Mutating a minibinder against an Aureicoccus marinus PfkB domain protein

The starting design is a 79-residue minibinder that lays its first strand alongside a strand of the target, a carbohydrate kinase PfkB domain-containing protein from Aureicoccus marinus. Its first two helices rest against target helices on either side of this pairing.

Target: MGLDFIEKHIDAIDLVFLSGKEEMLADLQALSTSKHTLLVPTLGAQGSLAFYENKMYKQEALEVETIVDSTGCGDAFQAAFCLEWIGSKDIQNSLYAGALAAQKVLGYMGGVNTDF

Starting design: SLDDADEFVFVYRARDDVSEEAAEAEARRVQEAILADMPGYRYRAFWNAREIAPLAGMTEEELEKRSRLVYMFKPRRKQ

Backbone model:
């Protein structure tokens, strides 16, 4: 699926998460140039990026001593990012909140963390 | 392979001055409009803030301190 449908609907949505690939990053940044929608591609072990108004924000995946279970890691990232962003509107802090939530899920069996 | 991966997740945030009922109705209208243009995808999941919070490990008490008019939806690739 291309980016055409995102471009068509971008004004009606506030934030898009997607599984990213290196070859799409330049196109995502360009798509963000004149829009108010935040685009957040995730890159697995390479971390995550956010594009807003032609700016790029980067968050490295947080280190995990032992990966116990990856179940729910993406959902935890998206949820924590979303809730931080609707409150603070701080893109870098939202990336970090997502990465932190994902880190805790990766290091905790069953995808549940009690430290929130 | 990974056809059902959460490849796209859309988030709609309503203005703070609308009712929760109105916000949800608008979020569903946005969801339907987007999915109409996504051949090969179908409606999979639609979550409000209360459903999002546990995924982030956030308590209901913590959520009460935040804006709650946010909706997340995930299309799923057709099989």
């Amino acid at each position: 699926m291309g980016l055409d449908f995102i471009e068509k609907h971008i004004d009606a949505i506030d934030l898009v998460f997607l599984s990213g690939k290196e070859e799409m990053l330049a196109d995502l940044q360009a798509l963000s140039t004149s829009k108010h929608t935040l685009l957040v591609p995730t890159l697995g072990a390479q971390g995550s990026l956010a594009f807003y108004e032609n700016k790029m924000y980067k968050q490295e995946a947080l280190e995990v001593e032992t990966i116990v279970d990856s179940t729910g890691c993406g959902d935890a990232f998206q949820a924590a990012f979303c809730l931080e962003w609707i409150g603070s509107k701080d893109i870098q802090n939202s990336l970090y909140a997502g990465a932190l939530a994902a880190q805790k899920v990766l290091g905790y069996m069953g995808g549940v963390n009690t430290d929130f | 392979s990974l056809d059902d991966a959460d490849e796209f997740v859309f988030v709609y945030r309503a203005r703070d001055d609308v009712s929760e009922e109105a916000a949800e109705a608008e979020a569903r209208r946005v969801q339907e409009a987007i999915l109409a243009d996504m051949p090969g995808y179908r409606y999979r999941a639609f979550w409000n803030a209360r459903e999002i919070a546990p995924l982030a490990g956030m308590t209901e008490e913590e959520l009460e301190k935040r804006s709650r008019l946010v909706y997340m939806f995930k299309p799923r690739r057709k099989q």

All structures and binding outcomes here come from computer prediction, with nothing measured in the lab. Each round mutates the best design so far, called the reference, and is judged against it.

Q: Binder Asp6, in a loop, grazes target Ser19, while Asp37, in the first helix, forms a salt bridge with target Lys8 and a hydrogen bond with His9. Is Asp6→Glu/Asp37→Ala a predicted help, a hindrance, or neither?

A: A large hindrance. Glu6 still only grazes Ser19, and Ala37 trades its polar partners for target Phe5. Alanine may be too small here, though either mutation could be responsible.

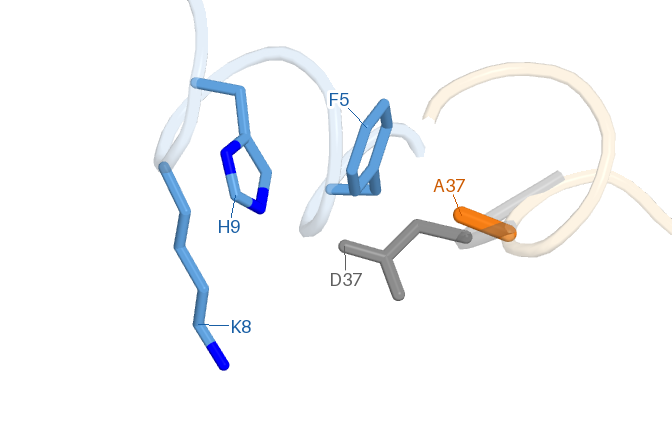
Asp37→Ala near target Phe5, Lys8 and His9, with the old side chain gray, the new one orange and target residues blue. Only one of the repeated predictions is pictured each time, with dashes for its possible hydrogen bonds; the text follows the consensus of the predictions, so the two can differ.

Q: In the binder's second helix, Ala53 brushes target Leu83, and Gly57 in the following loop has no lasting contact. Would Ala53→His/Gly57→Ala tighten or loosen the predicted grip?

A: Loosen it greatly, leaving no reliable placement on the target. Histidine may crowd the interface, or the turn may need glycine's flexibility.

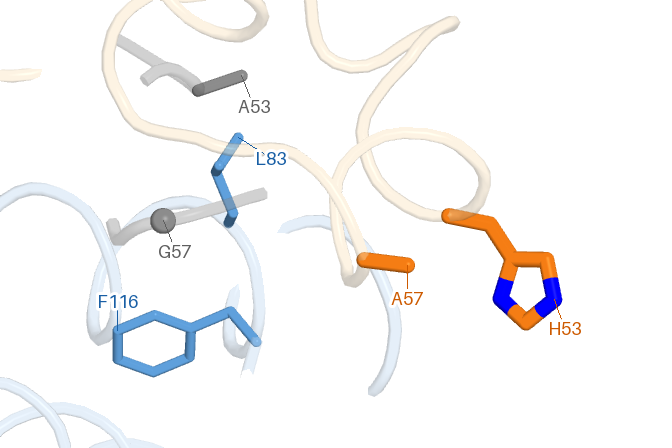
Ala53→His/Gly57→Ala laid onto the reference pose, near target Leu83 and Phe116.

Q: Arg13, on the binder's first strand, bonds through its backbone to target Asp14 and touches Ile86, close to the like charge of Lys89. Second-strand Trp47 skims target Asp75. Would Arg13→Val/Trp47→Asn be a stronger or weaker candidate?

A: Neither, the prediction suggests. The binder shifts, Val13 keeps the backbone bond and the Ile86 contact, and Asn47 has no steady partner. Neither original side chain seems essential.

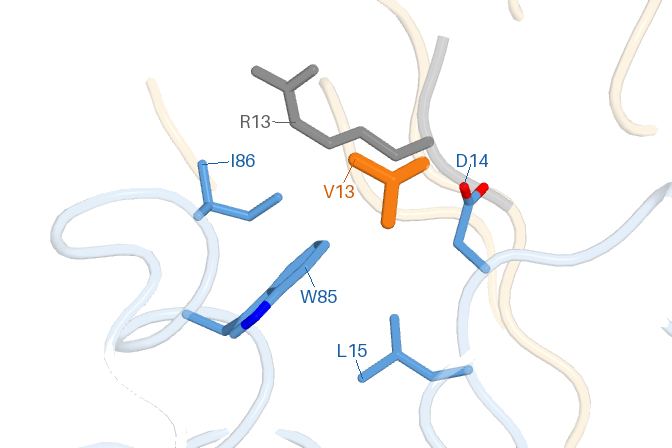
Arg13→Val with target Asp14, Leu15, Trp85 and Ile86.

Q: Next to the binder's Gly57, loop residue Met58 leans on target Leu83. Is predicted binding enhanced by Gly57→Leu/Met58→Glu?

A: No, sharply diminished. The binder moves, and neither new residue holds a target contact. A charge probably suits Leu83 poorly, and losing glycine may again strain the turn.

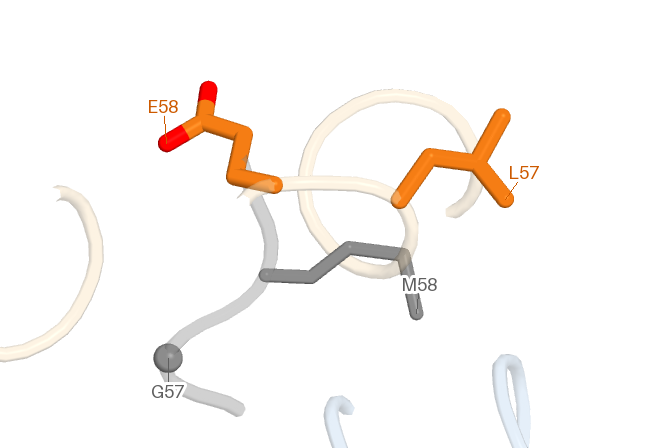
Gly57→Leu/Met58→Glu, with the old binder laid onto the new pose and no target residue near enough to draw.

Q: Binder Phe8, on the first strand, lies against target Met1, Ile6 and Leu18, and second-helix Ala56 meets target Ala79 and Ala80. What is the predicted verdict on Phe8→Val/Ala56→Val?

A: Neither help nor hindrance, really. In an adjusted position, Val8 touches target Met1, Phe5 and Ile6, and Val56 touches Ala80 and Leu83. Both remain hydrophobic, which may explain the tolerance.

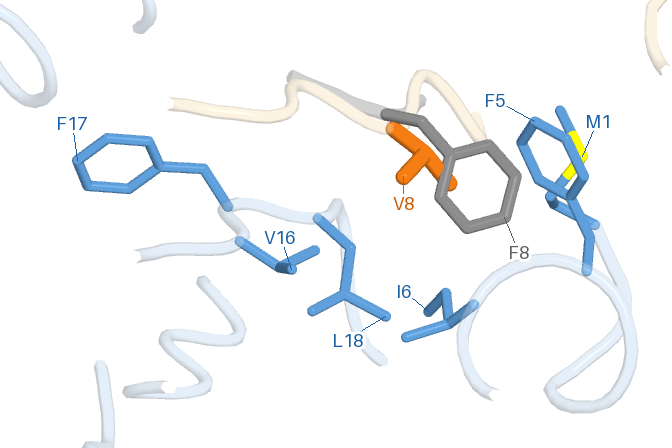
Phe8→Val among target Met1, Phe5, Ile6, Val16, Phe17 and Leu18.

Q: Lys74, on the binder's third strand, makes a salt bridge with target Asp75 and a hydrogen bond with Gln78, while Met58 covers target Leu83. Would Met58→Gln/Lys74→Trp tighten or loosen the modelled grip?

A: Loosen it considerably. Gln58 still reaches Leu83, but Trp74 only skims lysine's former partners. Losing the charge pair is a plausible cause, as is the more polar residue at 58.

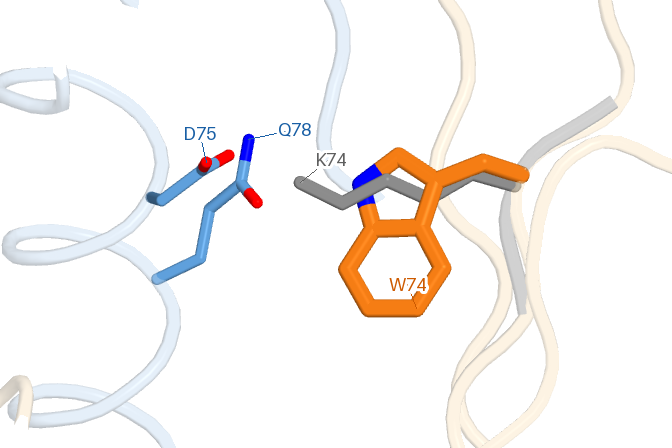
Lys74→Trp beside target Asp75 and Gln78.

Q: Glu62, in the binder's third helix, has no regular target contact, and third-strand Met72 rests on target Gln78. Would Glu62→Tyr/Met72→Lys make a stronger or weaker candidate?

A: Much weaker, by prediction. Tyr62 brushes target Leu83, and Lys72 bonds to Asp75 and Gln78, while binder Lys74 loses its bond to Gln78. The lysines may be competing, so a new salt bridge need not be a gain.

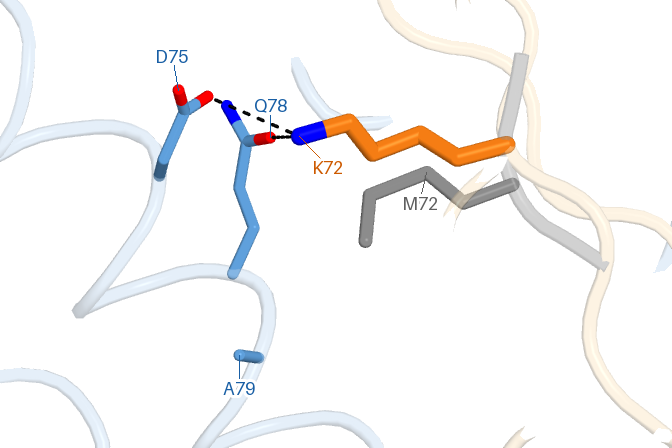
Met72→Lys with target Asp75, Gln78 and Ala79.

Q: Binder Asp6 and Ala53 lightly touch target Ser19 and Leu83, respectively. Does Asp6→Asn/Ala53→Met enhance computed binding?

A: No, it diminishes it. Asn6 sits much as before. Met53 reaches target Ala79, but binder Ile52 loses Leu83 and Ala56 loses Ala79 and Ala80. A bulky residue at 53 may prop the helices apart, although Asn6 cannot be ruled out.

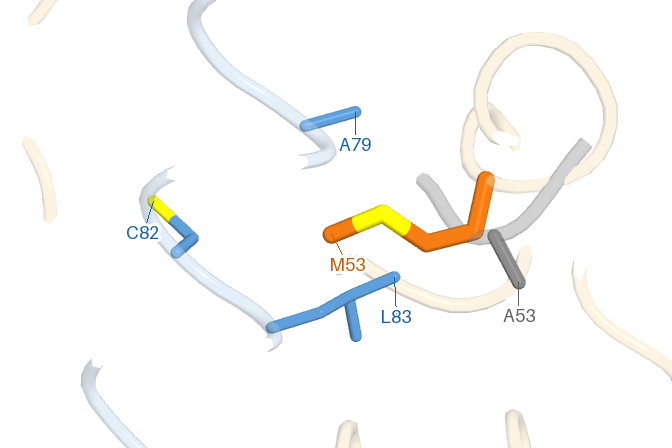
Ala53→Met near target Ala79, Cys82 and Leu83.

Q: Phe10, on the binder's first strand, nestles among target Phe5, Ile13 and Val16, and second-helix Ile52 covers target Ala79 and Leu83. Is Phe10→Tyr/Ile52→Arg expected to help or hinder?

A: To hinder. Tyr10 keeps its neighbours and adds target Ile6. Arg52 leaves its hydrophobic patch for a salt bridge with Asp75, and binder Ala56 loses its contacts. Weaker helix packing or a poorly accommodated hydroxyl could be the cost.

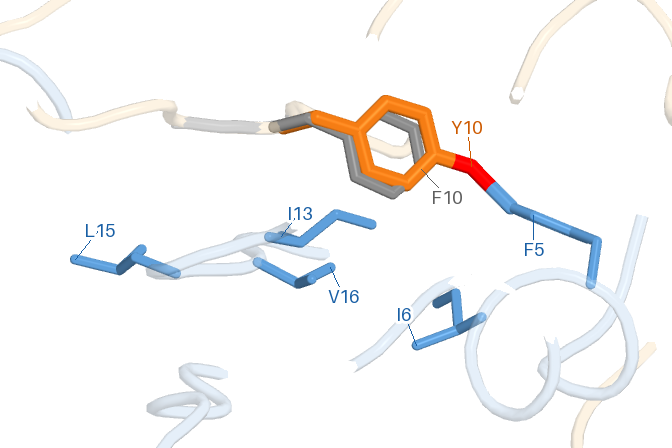
Phe10→Tyr among target Phe5, Ile6, Ile13, Leu15 and Val16.

Q: First-strand Val9 of the binder pairs its backbone with target Phe17 and touches both that residue and Gln78. Pro54, in the second helix, has no steady contact. Would Val9→Thr/Pro54→Ala tighten or loosen the predicted grip?

A: Tighten it, and this becomes the reference. Thr9 keeps valine's contacts and adds a hydrogen bond to Gln78, as suits a similarly shaped residue with a hydroxyl. Ala54 stays clear of the target but may steady its helix, so the credit cannot be divided.

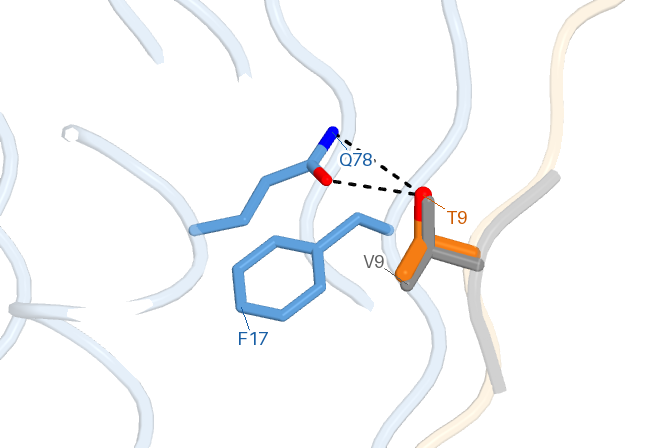
Val9→Thr with target Phe17 and Gln78.

Q: Binder Phe8 now touches target Phe5, Ile6 and Leu18. Further along the strand, Val11 makes backbone bonds with target Asp14 and Leu15 and sits against Leu15, Phe17 and Cys82. Would Phe8→Ile/Val11→Pro be a stronger or weaker candidate?

A: Far weaker, it seems, with no trustworthy complex predicted. Proline is the likelier cause, because it lacks the backbone NH used in strand pairing and valine was tolerated at 8.

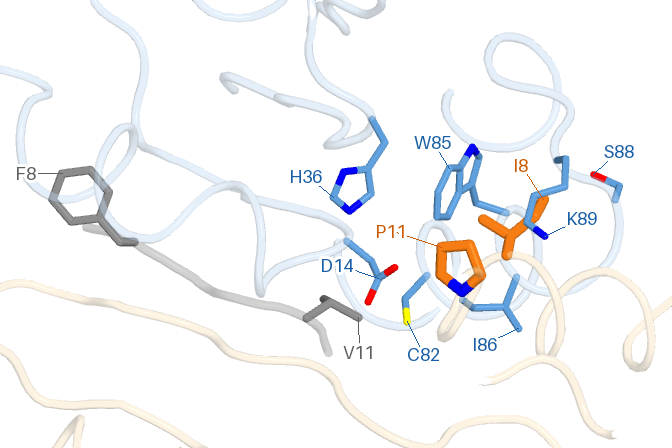
Phe8→Ile/Val11→Pro laid onto the reference pose, with target residues including Asp14, Cys82 and Ile86.

Q: Binder Phe8 has those same hydrophobic neighbours, and Asp37 still bonds to target Lys8 and His9. Is modelled binding enhanced by Phe8→Gln/Asp37→Gln?

A: No, greatly diminished. Gln8 only skims target Gly2, Phe17 and Leu18, while Gln37 lies against Phe5 and His9. Binder Val30 and Ile34 also lose contacts. A polar residue at 8 probably fits its greasy surroundings badly.

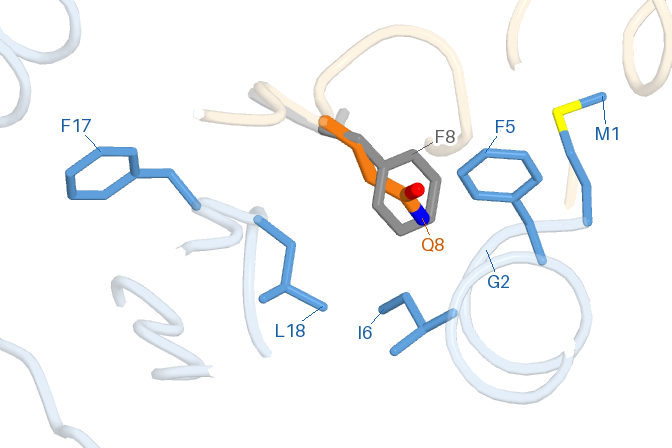
Phe8→Gln amid target Met1, Gly2, Phe5, Ile6, Phe17 and Leu18.

Q: Binder Pro75, on the third strand, has no lasting target contact, whereas Asp37 holds target Lys8 and His9. What is the computed verdict on Asp37→Gln/Pro75→Leu?

A: A help, giving a new reference. Gln37 rests on target Phe5, so the salt bridge is dispensable here. Leu75 makes no steady contact, yet binder Leu2 now meets target Leu3, Met24 and Leu28. The local contacts do not explain that distant gain, and neither mutation can claim it alone. The result does point to Gln8 as the previous round's problem.

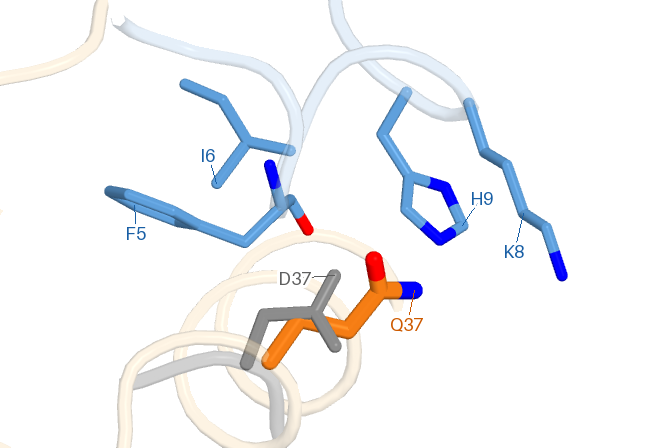
Asp37→Gln near target Phe5, Ile6, Lys8 and His9.

Q: Binder Arg13 now forms a salt bridge with target Asp14 and touches Ile86, while Met38, just past the first helix, contacts target Phe5. Would Arg13→Leu/Met38→Ile tighten or loosen the expected grip?

A: Loosen it. Leu13 touches Asp14 and Ile86 and makes a backbone bond in place of the salt bridge, and Ile38 stays on Phe5. Binder Ile34 slips off target Ile13. The lost charge may matter in this reference, but valine was tolerated at 13 earlier, so the cause is uncertain.

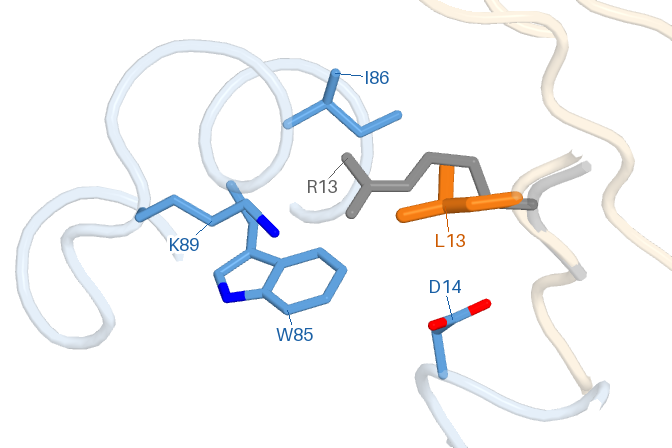
Arg13→Leu with target Asp14, Trp85, Ile86 and Lys89.

Q: Binder Phe10 sits among target Ile6, Ile13 and Val16, and loop residue Arg66 touches target Leu83 and bonds to its backbone. Would Phe10→Asp/Arg66→Ala be a stronger or weaker candidate?

A: Much weaker, with no dependable arrangement predicted. A charge in that hydrophobic pocket is probably costly, and alanine cannot supply arginine's hydrogen bond.

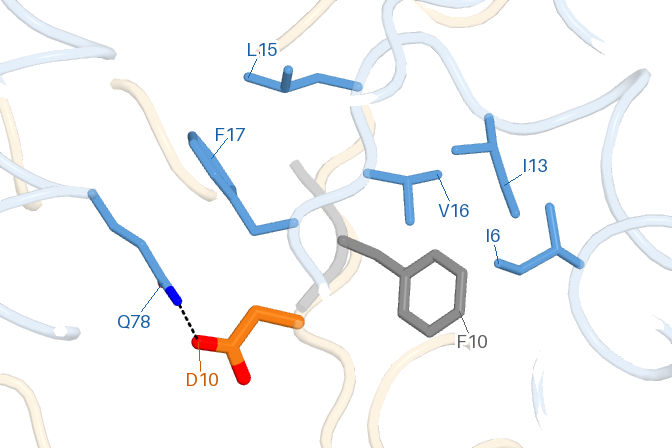
Phe10→Asp with target residues including Ile6, Ile13, Leu15 and Val16.

Q: Binder Thr9 pairs with target Phe17 and bonds to Gln78, next to Phe10 in its pocket. Is predicted binding enhanced by Thr9→Val/Phe10→His?

A: No, it falls steeply. Val9 keeps the pairing but loses the bond to Gln78, and His10 only brushes target Ile13 and Leu15. Both losses may contribute, with histidine likely too polar for the pocket.

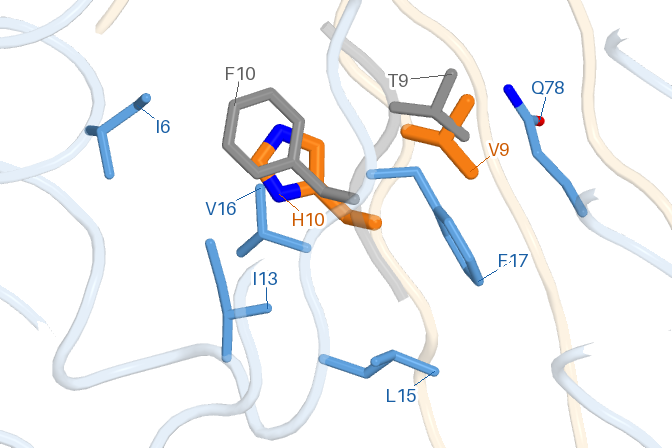
Thr9→Val/Phe10→His with target Ile6, Ile13, Leu15, Val16, Phe17 and Gln78.

The best design carries Val9→Thr/Asp37→Gln/Pro54→Ala/Pro75→Leu. It is predicted to bind far better than the start, with a confidently modelled interface.

Final design: SLDDADEFTFVYRARDDVSEEAAEAEARRVQEAILAQMPGYRYRAFWNAREIAALAGMTEEELEKRSRLVYMFKLRRKQ

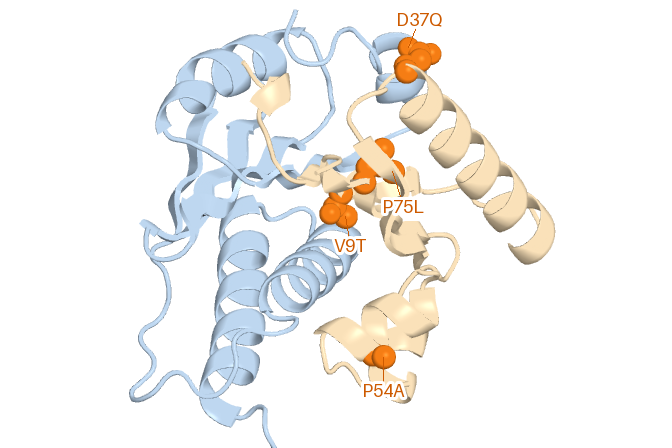
The final complex, with the target pale blue, the binder pale orange and side chains that differ from the start as orange spheres.

Since mutations came in pairs, the lessons for single positions are inferences. The predictions favor an unbroken binder strand from 7 to 11, paired with target Asp14 to Ser19. They favor a hydrophobic residue at 8, threonine at 9 facing target Gln78, phenylalanine at 10 among target Ile6, Ile13 and Val16, and valine at 11. Binder Gln37 and Met38 cover target Phe5, and Leu2 reaches target Leu3, Met24 and Leu28.

Against target Ala79, Ala80 and Leu83, the predictions favor hydrophobic binder residues at 52, 56 and 58, with a small one at 53 and glycine at 57. They also favor keeping binder Arg66, Met72 and Lys74, the last paired with target Asp75. They disfavor proline in the pairing strand, polar residues at 8 and 10, and new salt bridges that displace existing packing.